User: The target is a FAS1 domain-containing protein from Didymodactylos carnosus.

Target sequence: MSSVGTTDIDYLTALFDPSRSYENIIKQFNSGILYYYNDPTEFIQSINMNKNKQLTAFIPSECATQLVPKLNELVQIDSIYIDNNDNIKDLAKKYTKVRLFNKNVLGSQLILVQIKNLTNQGDAYKQSNDNSLANLYYNEATELCKGLS

Starting minibinder: MSKKEKREYLKKRLEELKKEFEEKRKEVKEEIEKYPSFKRFYEIFSIILDFLRELDPHLNDESSSEETLDYVESEIRNWEKILELLTSVIES

This is the structural model for those sequences.
Amino acid sequence: MSSVGTTDIDYLTALFDPSRSYENIIKQFNSGILYYYNDPTEFIQSINMNKNKQLTAFIPSECATQLVPKLNELVQIDSIYIDNNDNIKDLAKKYTKVRLFNKNVLGSQLILVQIKNLTNQGDAYKQSNDNSLANLYYNEATELCKGLS
Amino acid sequence: MSKKEKREYLKKRLEELKKEFEEKRKEVKEEIEKYPSFKRFYEIFSIILDFLRELDPHLNDESSSEETLDYVESEIRNWEKILELLTSVIES
Repeated sequence: MSSVGTTDIDYLTALFDPSRSYENIIKQFNSGILYYYNDPTEFIQSINMNKNKQLTAFIPSECATQLVPKLNELVQIDSIYIDNNDNIKDLAKKYTKVRLFNKNVLGSQLILVQIKNLTNQGDAYKQSNDNSLANLYYNEATELCKGLS
Repeated sequence: MSKKEKREYLKKRLEELKKEFEEKRKEVKEEIEKYPSFKRFYEIFSIILDFLRELDPHLNDESSSEETLDYVESEIRNWEKILELLTSVIES
């Protein structure tokens, strides 16, 4: 069981941003595991390479009709976040992994997902009695919280 | 503790947690003019409250399994930990 780039992390976030709309927001993320992709082939390849992980995907609403049916079937995809608008509300009803979010707070949504992923990873290591690794991830979550000020 | 007792315990614990997040959200909202960075905390608390409300169906369904209740308990403990982290940062 191998993964690309982060063999010790079970919870990952992948943001697909082909228009580079969020590039400045992403530069503010110095901790946690967030994979940022502009190229659709690299985005799909990364998801396929991480089949043993629990992935949260962020995709633009413009790509949702094409991507959601494919992503929703993948076991490694836990949730698919799409900017809420009237054109895609039917997708959220049809596909169980789809969650709609307010794109005006994308930065806050990403930070919170990263904090949650880090604390979940810490909890997983604590349950397996690896308290040193658990604390490493809890400390990383704390540093993300400090970055909000 | 029986499954019924655990479900009622988790309901009370979840409602208390929602109340704490609501109170913190209100506190940061009242101070956004003085501390503009608190707008980010207000957004974070609002998103967390949405996650907490998604747990309600699991606790209101009498047929929820022990594994489902363990999941909800784990989520509540995780959010309680995150509340402590966020509160510590806000107050510093």

All structures and effects on binding here are a prediction model's estimates, not measurements.

What does E43D/I82V do? Binder Glu43 touches target Val105 and hydrogen-bonds to Ser108, while binder Ile82 rests on target Ile115 and Lys116.

Reply: Predicted binding is much weaker, with no reliable placement of the binder. Both side chains shorten and may no longer reach their partners, though either could be responsible. The starting design remains the template.

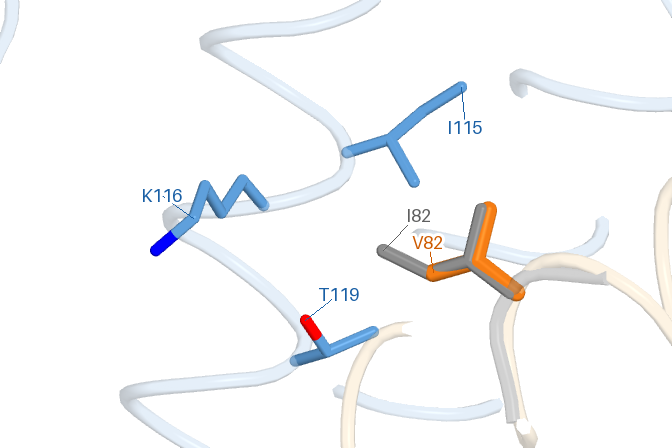
I82V, overlaid on the earlier pose near target Ile115, Lys116 and Thr119, with the old side chain gray, the new one orange and target residues blue. Dashes in these pictures mark polar contacts in a single prediction; the text goes by what most predictions agree on, which may be fewer bonds.

User: What about I48K/E75A? Binder Ile48 contacts target Leu112, and binder Glu75 forms a salt bridge with target Lys116.

Reply: The pair is predicted to be very harmful, and the model finds no convincing complex. Putting a charge against a leucine while removing a salt bridge plausibly costs on both sides.

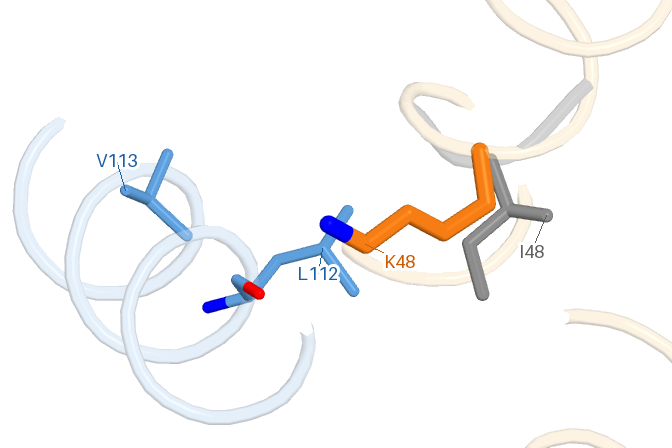
I48K, overlaid on the earlier pose near target Leu112 and Val113.

User: And F41Y/L85K/V89I? Binder Phe41 lies against target Leu148 and Ser149, binder Leu85 against target Cys145, and binder Val89 against target Cys145 and Lys146.

Reply: Predicted binding is far weaker. Tyr41 hydrogen-bonds to the backbone of target Cys145 but leaves Ser149. Lys85 hydrogen-bonds to target Thr142, which Ile89 also reaches. These added contacts do not explain the decline, though burying polar groups in a largely nonpolar patch may be costly.

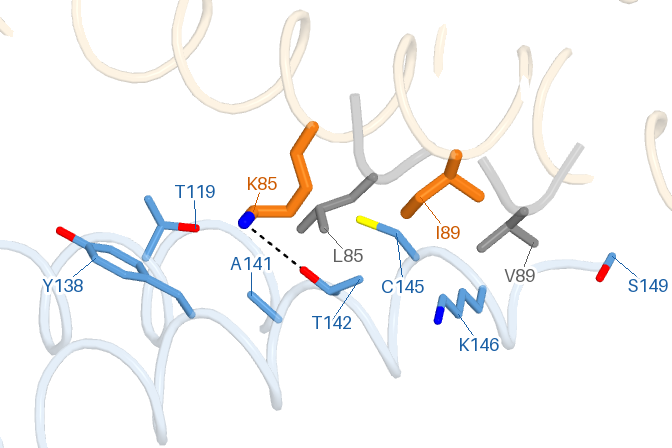
L85K and V89I near target Ala141, Thr142, Cys145 and Lys146.

User: How does I44F/I82Y/V89Q fare? Binder Ile44 sits on target Ser108, Leu112 and Leu148, with binder Ile82 and Val89 placed as before.

Reply: It is predicted to be strongly harmful. Phe44 adds target Ile111 and Tyr82 adds Thr119, but Gln89 loses Lys146. Binder Trp79 and Leu86 also part from target Leu112 and Cys145, respectively, suggesting that the bulky rings prop the surfaces apart.

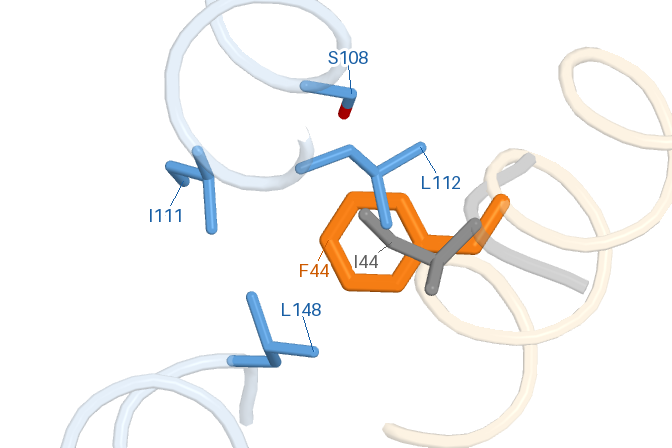
I44F among target Ser108, Ile111, Leu112 and Leu148.

User: What happens with I48V/E75Q, at the binder positions touching target Leu112 and Lys116?

Reply: Predicted binding is stronger, and this becomes the template. Val48 still meets target Leu112, while Gln75 hydrogen-bonds to both Asp78 and Lys116. Binder Glu54 gains a hydrogen bond to the backbone of target Leu100. An amide can donate and accept hydrogen bonds, so it may suit a spot between opposite charges, although the valine could also contribute.

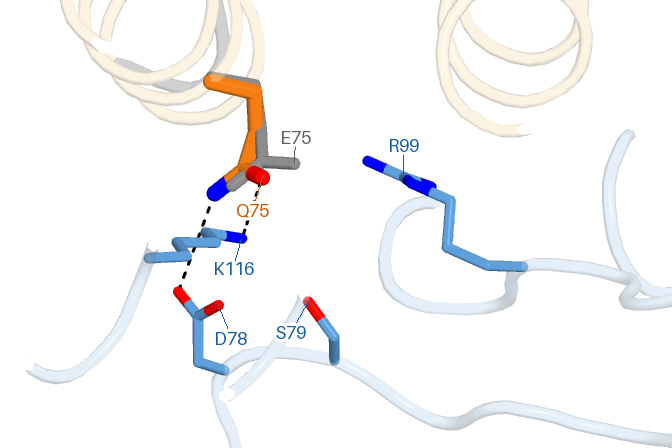
E75Q near target Asp78, Ser79, Arg99 and Lys116, with the old binder overlaid on the new pose.

User: What of E43L/E54L? Binder Glu43 hydrogen-bonds to target Ser108. Binder Glu54 lies along target Arg99 and Leu100, bonding to the latter's backbone.

Reply: The model predicts much weaker binding. Leu43 touches target Val105 and Leu54 touches Arg99, but both hydrogen bonds vanish, and binder Ile47 leaves target Ser108 and Gln109. Nonpolar contact probably cannot substitute for these polar anchors.

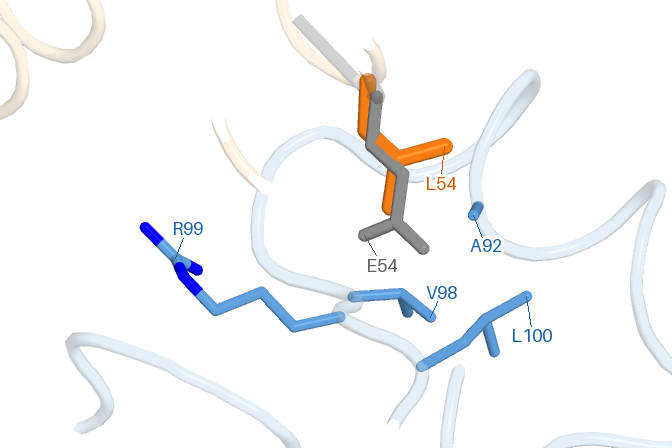
E54L near target Ala92, Arg99 and Leu100.

User: And E43D/Y71F/L86F? Besides Glu43, this alters binder Tyr71, which rests on target Thr96 and Lys97 and hydrogen-bonds to the Asp78 backbone, and binder Leu86, which touches target Cys145.

Reply: These replacements are predicted to be very harmful. Asp43 loses target Ser108 and only grazes Val105, while Phe71 has no lasting contact. Phe86 spreads onto target Leu112 and Ile115, apparently too little to offset the shortened acid and the missing hydroxyl.

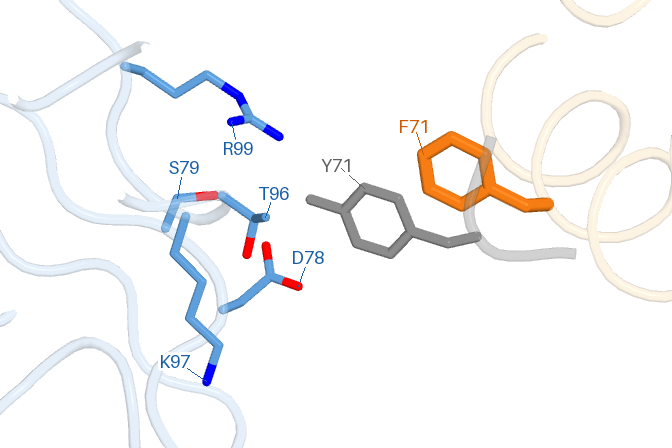
Y71F near target Asp78, Thr96 and Lys97.

User: What does P57L/L85I do? In this template, binder Pro57 touches target Lys93, and binder Leu85 covers target Ala141, Thr142 and Cys145.

Reply: Predicted binding is weaker. Leu57 makes no consistent contact, Ile85 shifts to target Thr119, and binder His58 loses its hydrogen bond to the backbone of target Ala92. Proline's ring and leucine's branching may each provide a fit that their replacements lack.

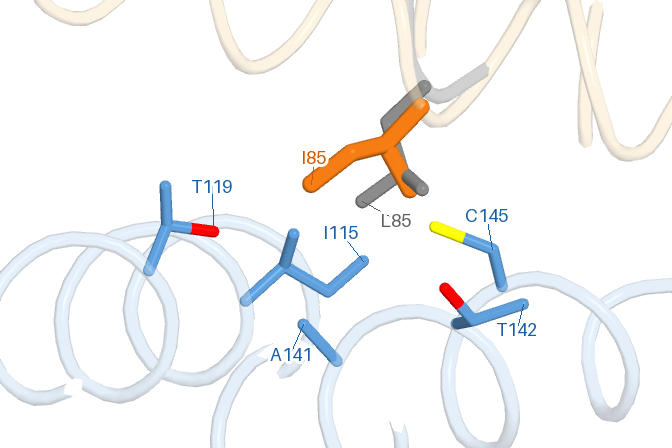
L85I near target Thr119, Ala141, Thr142 and Cys145.

User: How about S37Y/Y71L/V89L? Binder Ser37 touches target Ser149, Tyr71 holds the Asp78 backbone, and Val89 meets Cys145 and Lys146.

Reply: Predicted binding is far weaker, and no dependable binding arrangement emerges. Leucine cannot supply Tyr71's hydrogen bond, and the larger residues at 37 and 89 might crowd the end of the target chain, but these remain guesses.

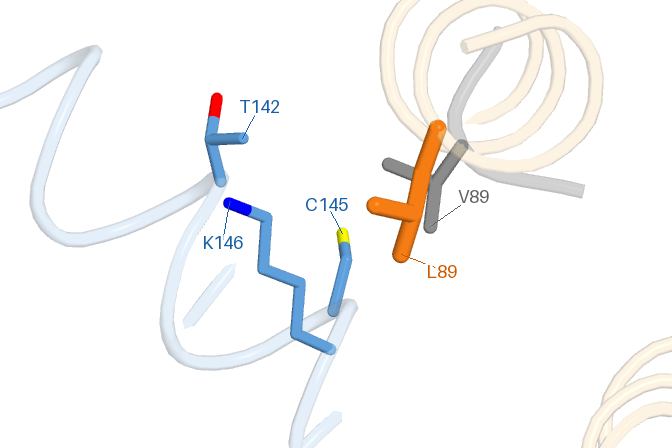
V89L near target Thr142, Cys145 and Lys146.

User: What about F51D/S74K? Binder Phe51 now lies against target Tyr81, Arg99 and Gln109, while binder Ser74 has no regular partner.

Reply: The pair is predicted to be helpful and enters the template. Asp51 forms a salt bridge and a backbone hydrogen bond with target Arg99, and also hydrogen-bonds to Tyr81. Lys74 reaches target Gln54 with a hydrogen bond and Asp78 with a salt bridge. Each replacement faces an opposite charge, which likely explains their joint benefit.

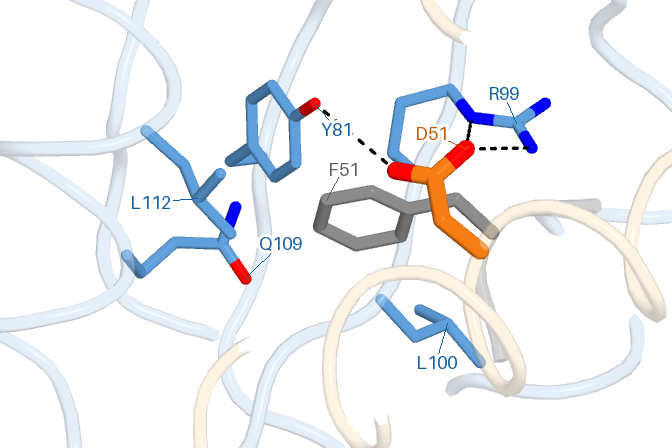
F51D near target Tyr81, Arg99 and Gln109.

User: And Y71T/K74R/L86K? Binder Tyr71 now also hydrogen-bonds to target Ser79, Lys74 holds Gln54 and Asp78, and Leu86 sits on Cys145.

Reply: Much weaker binding is predicted. Thr71 retains only target Thr96, Arg74 keeps the salt bridge but loses Gln54, and Lys86 hardly reaches Cys145. Binder Val89 also leaves that cysteine. Preserving the charge at 74 seems insufficient when contacts thin out in both regions.

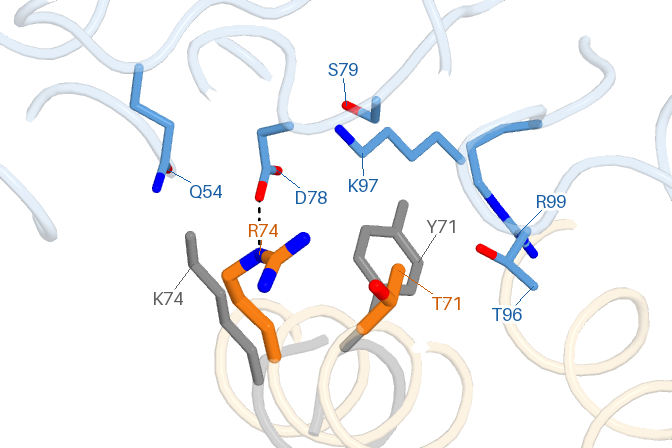
Y71T and K74R near target Gln54, Asp78, Ser79 and Thr96.

User: What follows from E54P/Y71A/Q75M? Binder Glu54 bonds to the backbone of target Leu100, and Tyr71 is as before. Binder Gln75 now only brushes target Asp78, Ser79 and Lys116.

Reply: This design is predicted to be highly harmful. Pro54 touches target Ala92 and Met75 touches Arg99, while Ala71 has no stable contact. The hydrogen bonds from 54 and 71 are gone, a likely cause, and proline may also distort the binder's second helix.

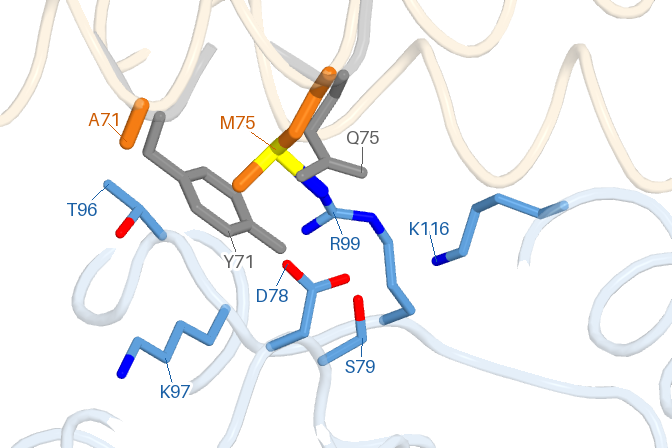
Y71A and Q75M near target Asp78, Thr96, Arg99 and Lys116.

User: What about K74G/K81N? Binder Lys74 holds target Gln54 and Asp78. Binder Lys81 touches target Thr119, hydrogen-bonds to Asn120 and pairs with Asp123.

Reply: Predicted binding comes out weaker. Gly74 loses its partners, and Asn81 just skims target Thr119 and Asp123. Losing both salt bridges probably matters, and glycine may loosen the binder's third helix.

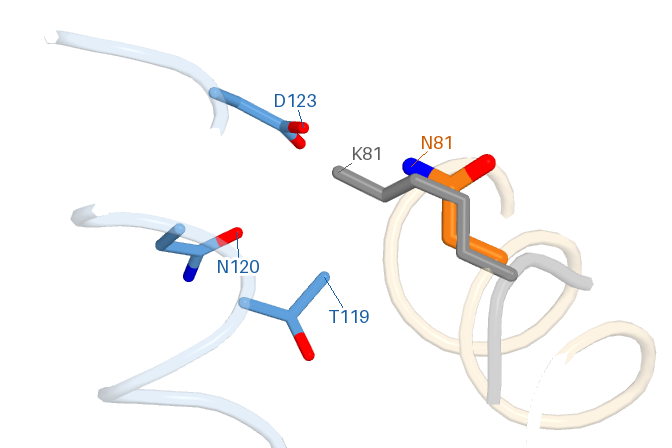
K81N near target Thr119, Asn120 and Asp123.

User: And I44M/E54D/W79Y? Binder Ile44 contacts target Ser108, Leu112 and Leu148, Glu54 holds Leu100, and Trp79 leans on Leu112.

Reply: Together they are predicted to be helpful, and all carry into the template. Met44 adds target Ile111. Asp54 keeps the Leu100 backbone bond and touches Ala92 and Arg99, while binder Tyr79 hydrogen-bonds to target Tyr81. Phenylalanine at 44 also reached Ile111, but flexible methionine may do so with less crowding. The individual contributions cannot be separated.

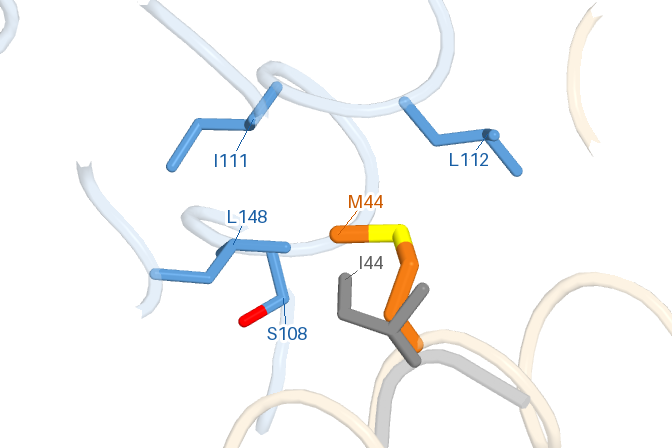
I44M among target Ser108, Ile111, Leu112 and Leu148.

User: How does N78Q/K81L fare? Binder Asn78 rests on target Lys116, and binder Lys81 forms a salt bridge with target Asp123.

Reply: It is predicted to be harmless, with no clear gain, so the template stays. Gln78 adds a hydrogen bond to target Asn120, and Leu81 settles against Thr119 and Tyr138. These contacts may compensate for the salt bridge, which appears replaceable.

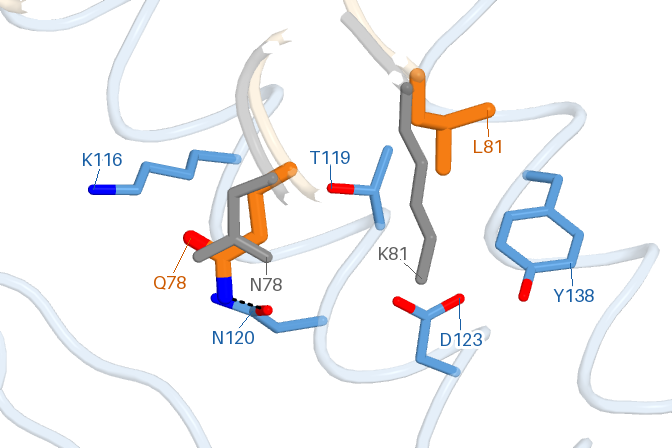
N78Q and K81L near target Lys116, Thr119, Asn120, Asp123 and Tyr138.

User: What about E43Q/V48A? Binder Glu43 touches target Val105 and hydrogen-bonds to Ser108, and binder Val48 meets target Leu112.

Reply: Predicted binding is essentially unchanged, and neither replacement is kept. Gln43 preserves the glutamate's contacts, while Ala48 only grazes target Leu112. Given the designs with aspartate and leucine, position 43 seems to need reach and hydrogen bonding more than charge.

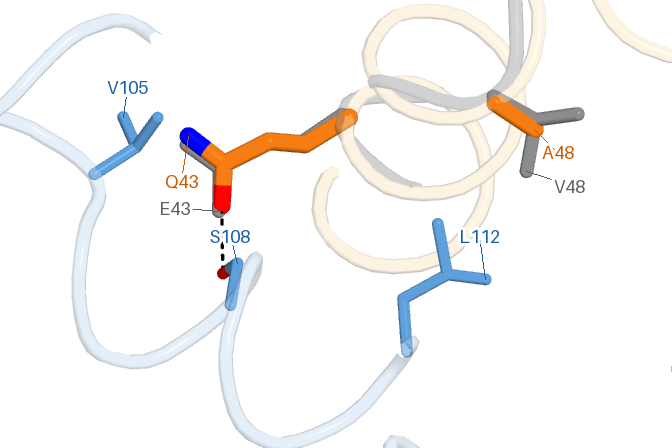
E43Q and V48A near target Val105, Ser108 and Leu112.

User: And S37G/R40G/I47L? Binder Ser37 touches target Ser149. Binder Arg40 lies on target Leu148 and hydrogen-bonds to the Gly147 backbone, and binder Ile47 contacts target Val105, Ser108 and Gln109.

Reply: The set is predicted to be harmless but no better, leaving the template as it is. Both glycines make only faint contact, and Leu47 retains just target Ser108. Binder Leu85 gains target Ala141, Thr142 and Cys145. Either that compensates, or the lost contacts contribute little.

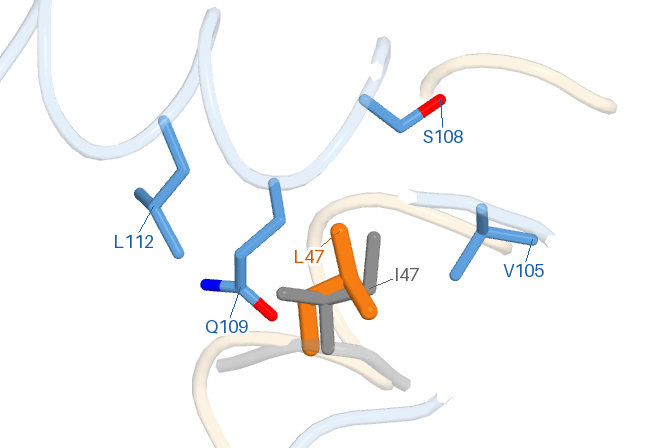
I47L near target Val105, Ser108, Gln109 and Leu112.

User: What does R40Y/Y71F/V89L do? Binder Arg40 and Val89 are as before. Binder Tyr71 rests on target Thr96 and Lys97, hydrogen-bonding to Arg99 and the Asp78 backbone.

Reply: Predicted binding is much weaker. Tyr40 keeps only target Leu148, and Leu89 only Cys145. Phe71 stays on target Thr96 and Lys97 but forms no hydrogen bonds. Since a design lacking Arg40 is tolerated, the missing hydroxyl or added bulk at 40 and 89 is the likelier cause.

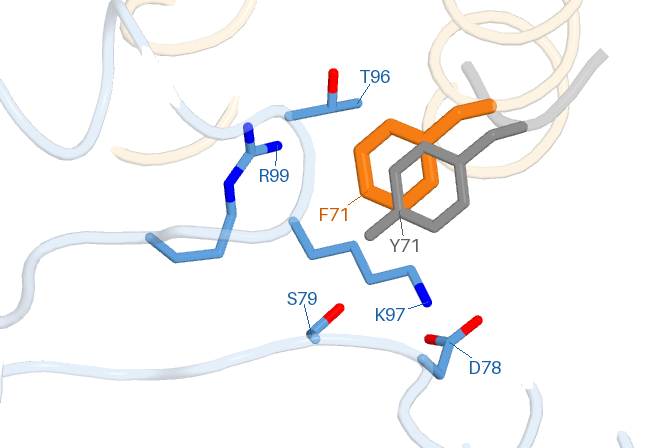
Y71F near target Asp78, Thr96, Lys97 and Arg99.

User: Which design is best overall, and what does this target want?

Reply: The best carries I44M/I48V/F51D/E54D/S74K/E75Q/W79Y. Its predicted binding is far stronger than the starting design's, with a confidently modelled interface.

Final sequence: MSKKEKREYLKKRLEELKKEFEEKRKEVKEEIEKYPSFKRFYEMFSIVLDDLRDLDPHLNDESSSEETLDYVEKQIRNYEKILELLTSVIES

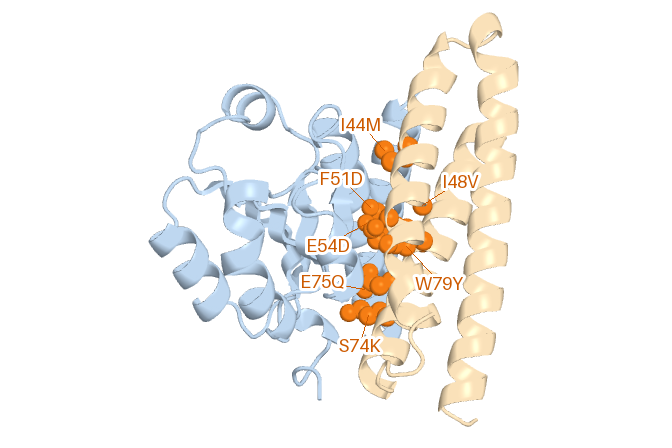
The whole final complex, with the target pale blue, the binder pale orange and side chains differing from the start as orange spheres.

The predictions favor a snug nonpolar patch beside a polar network, presented by the binder's second and third helices. On the nonpolar side, they favor methionine at binder 44 against target Ile111, Leu112 and Leu148, a small hydrophobic residue at 48, and retaining Ile82 near target Leu112 and Lys116, with Leu86 and Val89 on target Cys145.

On the polar side, they favor binder Asp51 and Asp54 near target Arg99 and the Leu100 backbone, binder Lys74 and Gln75 by target Asp78, and binder Tyr79 facing target Tyr81. Binder 43 suits glutamate or glutamine, long enough to reach target Ser108. Binder Tyr71 looks especially worth keeping: every design replacing it has much weaker predicted binding, though always alongside other replacements. Binder 37, 40, 47, 78 and 81 appear to allow some variation.

The predictions argue against new aromatic bulk or lysines in the nonpolar patch, and against removing the hydrogen-bonding groups at binder 43, 54 and 71.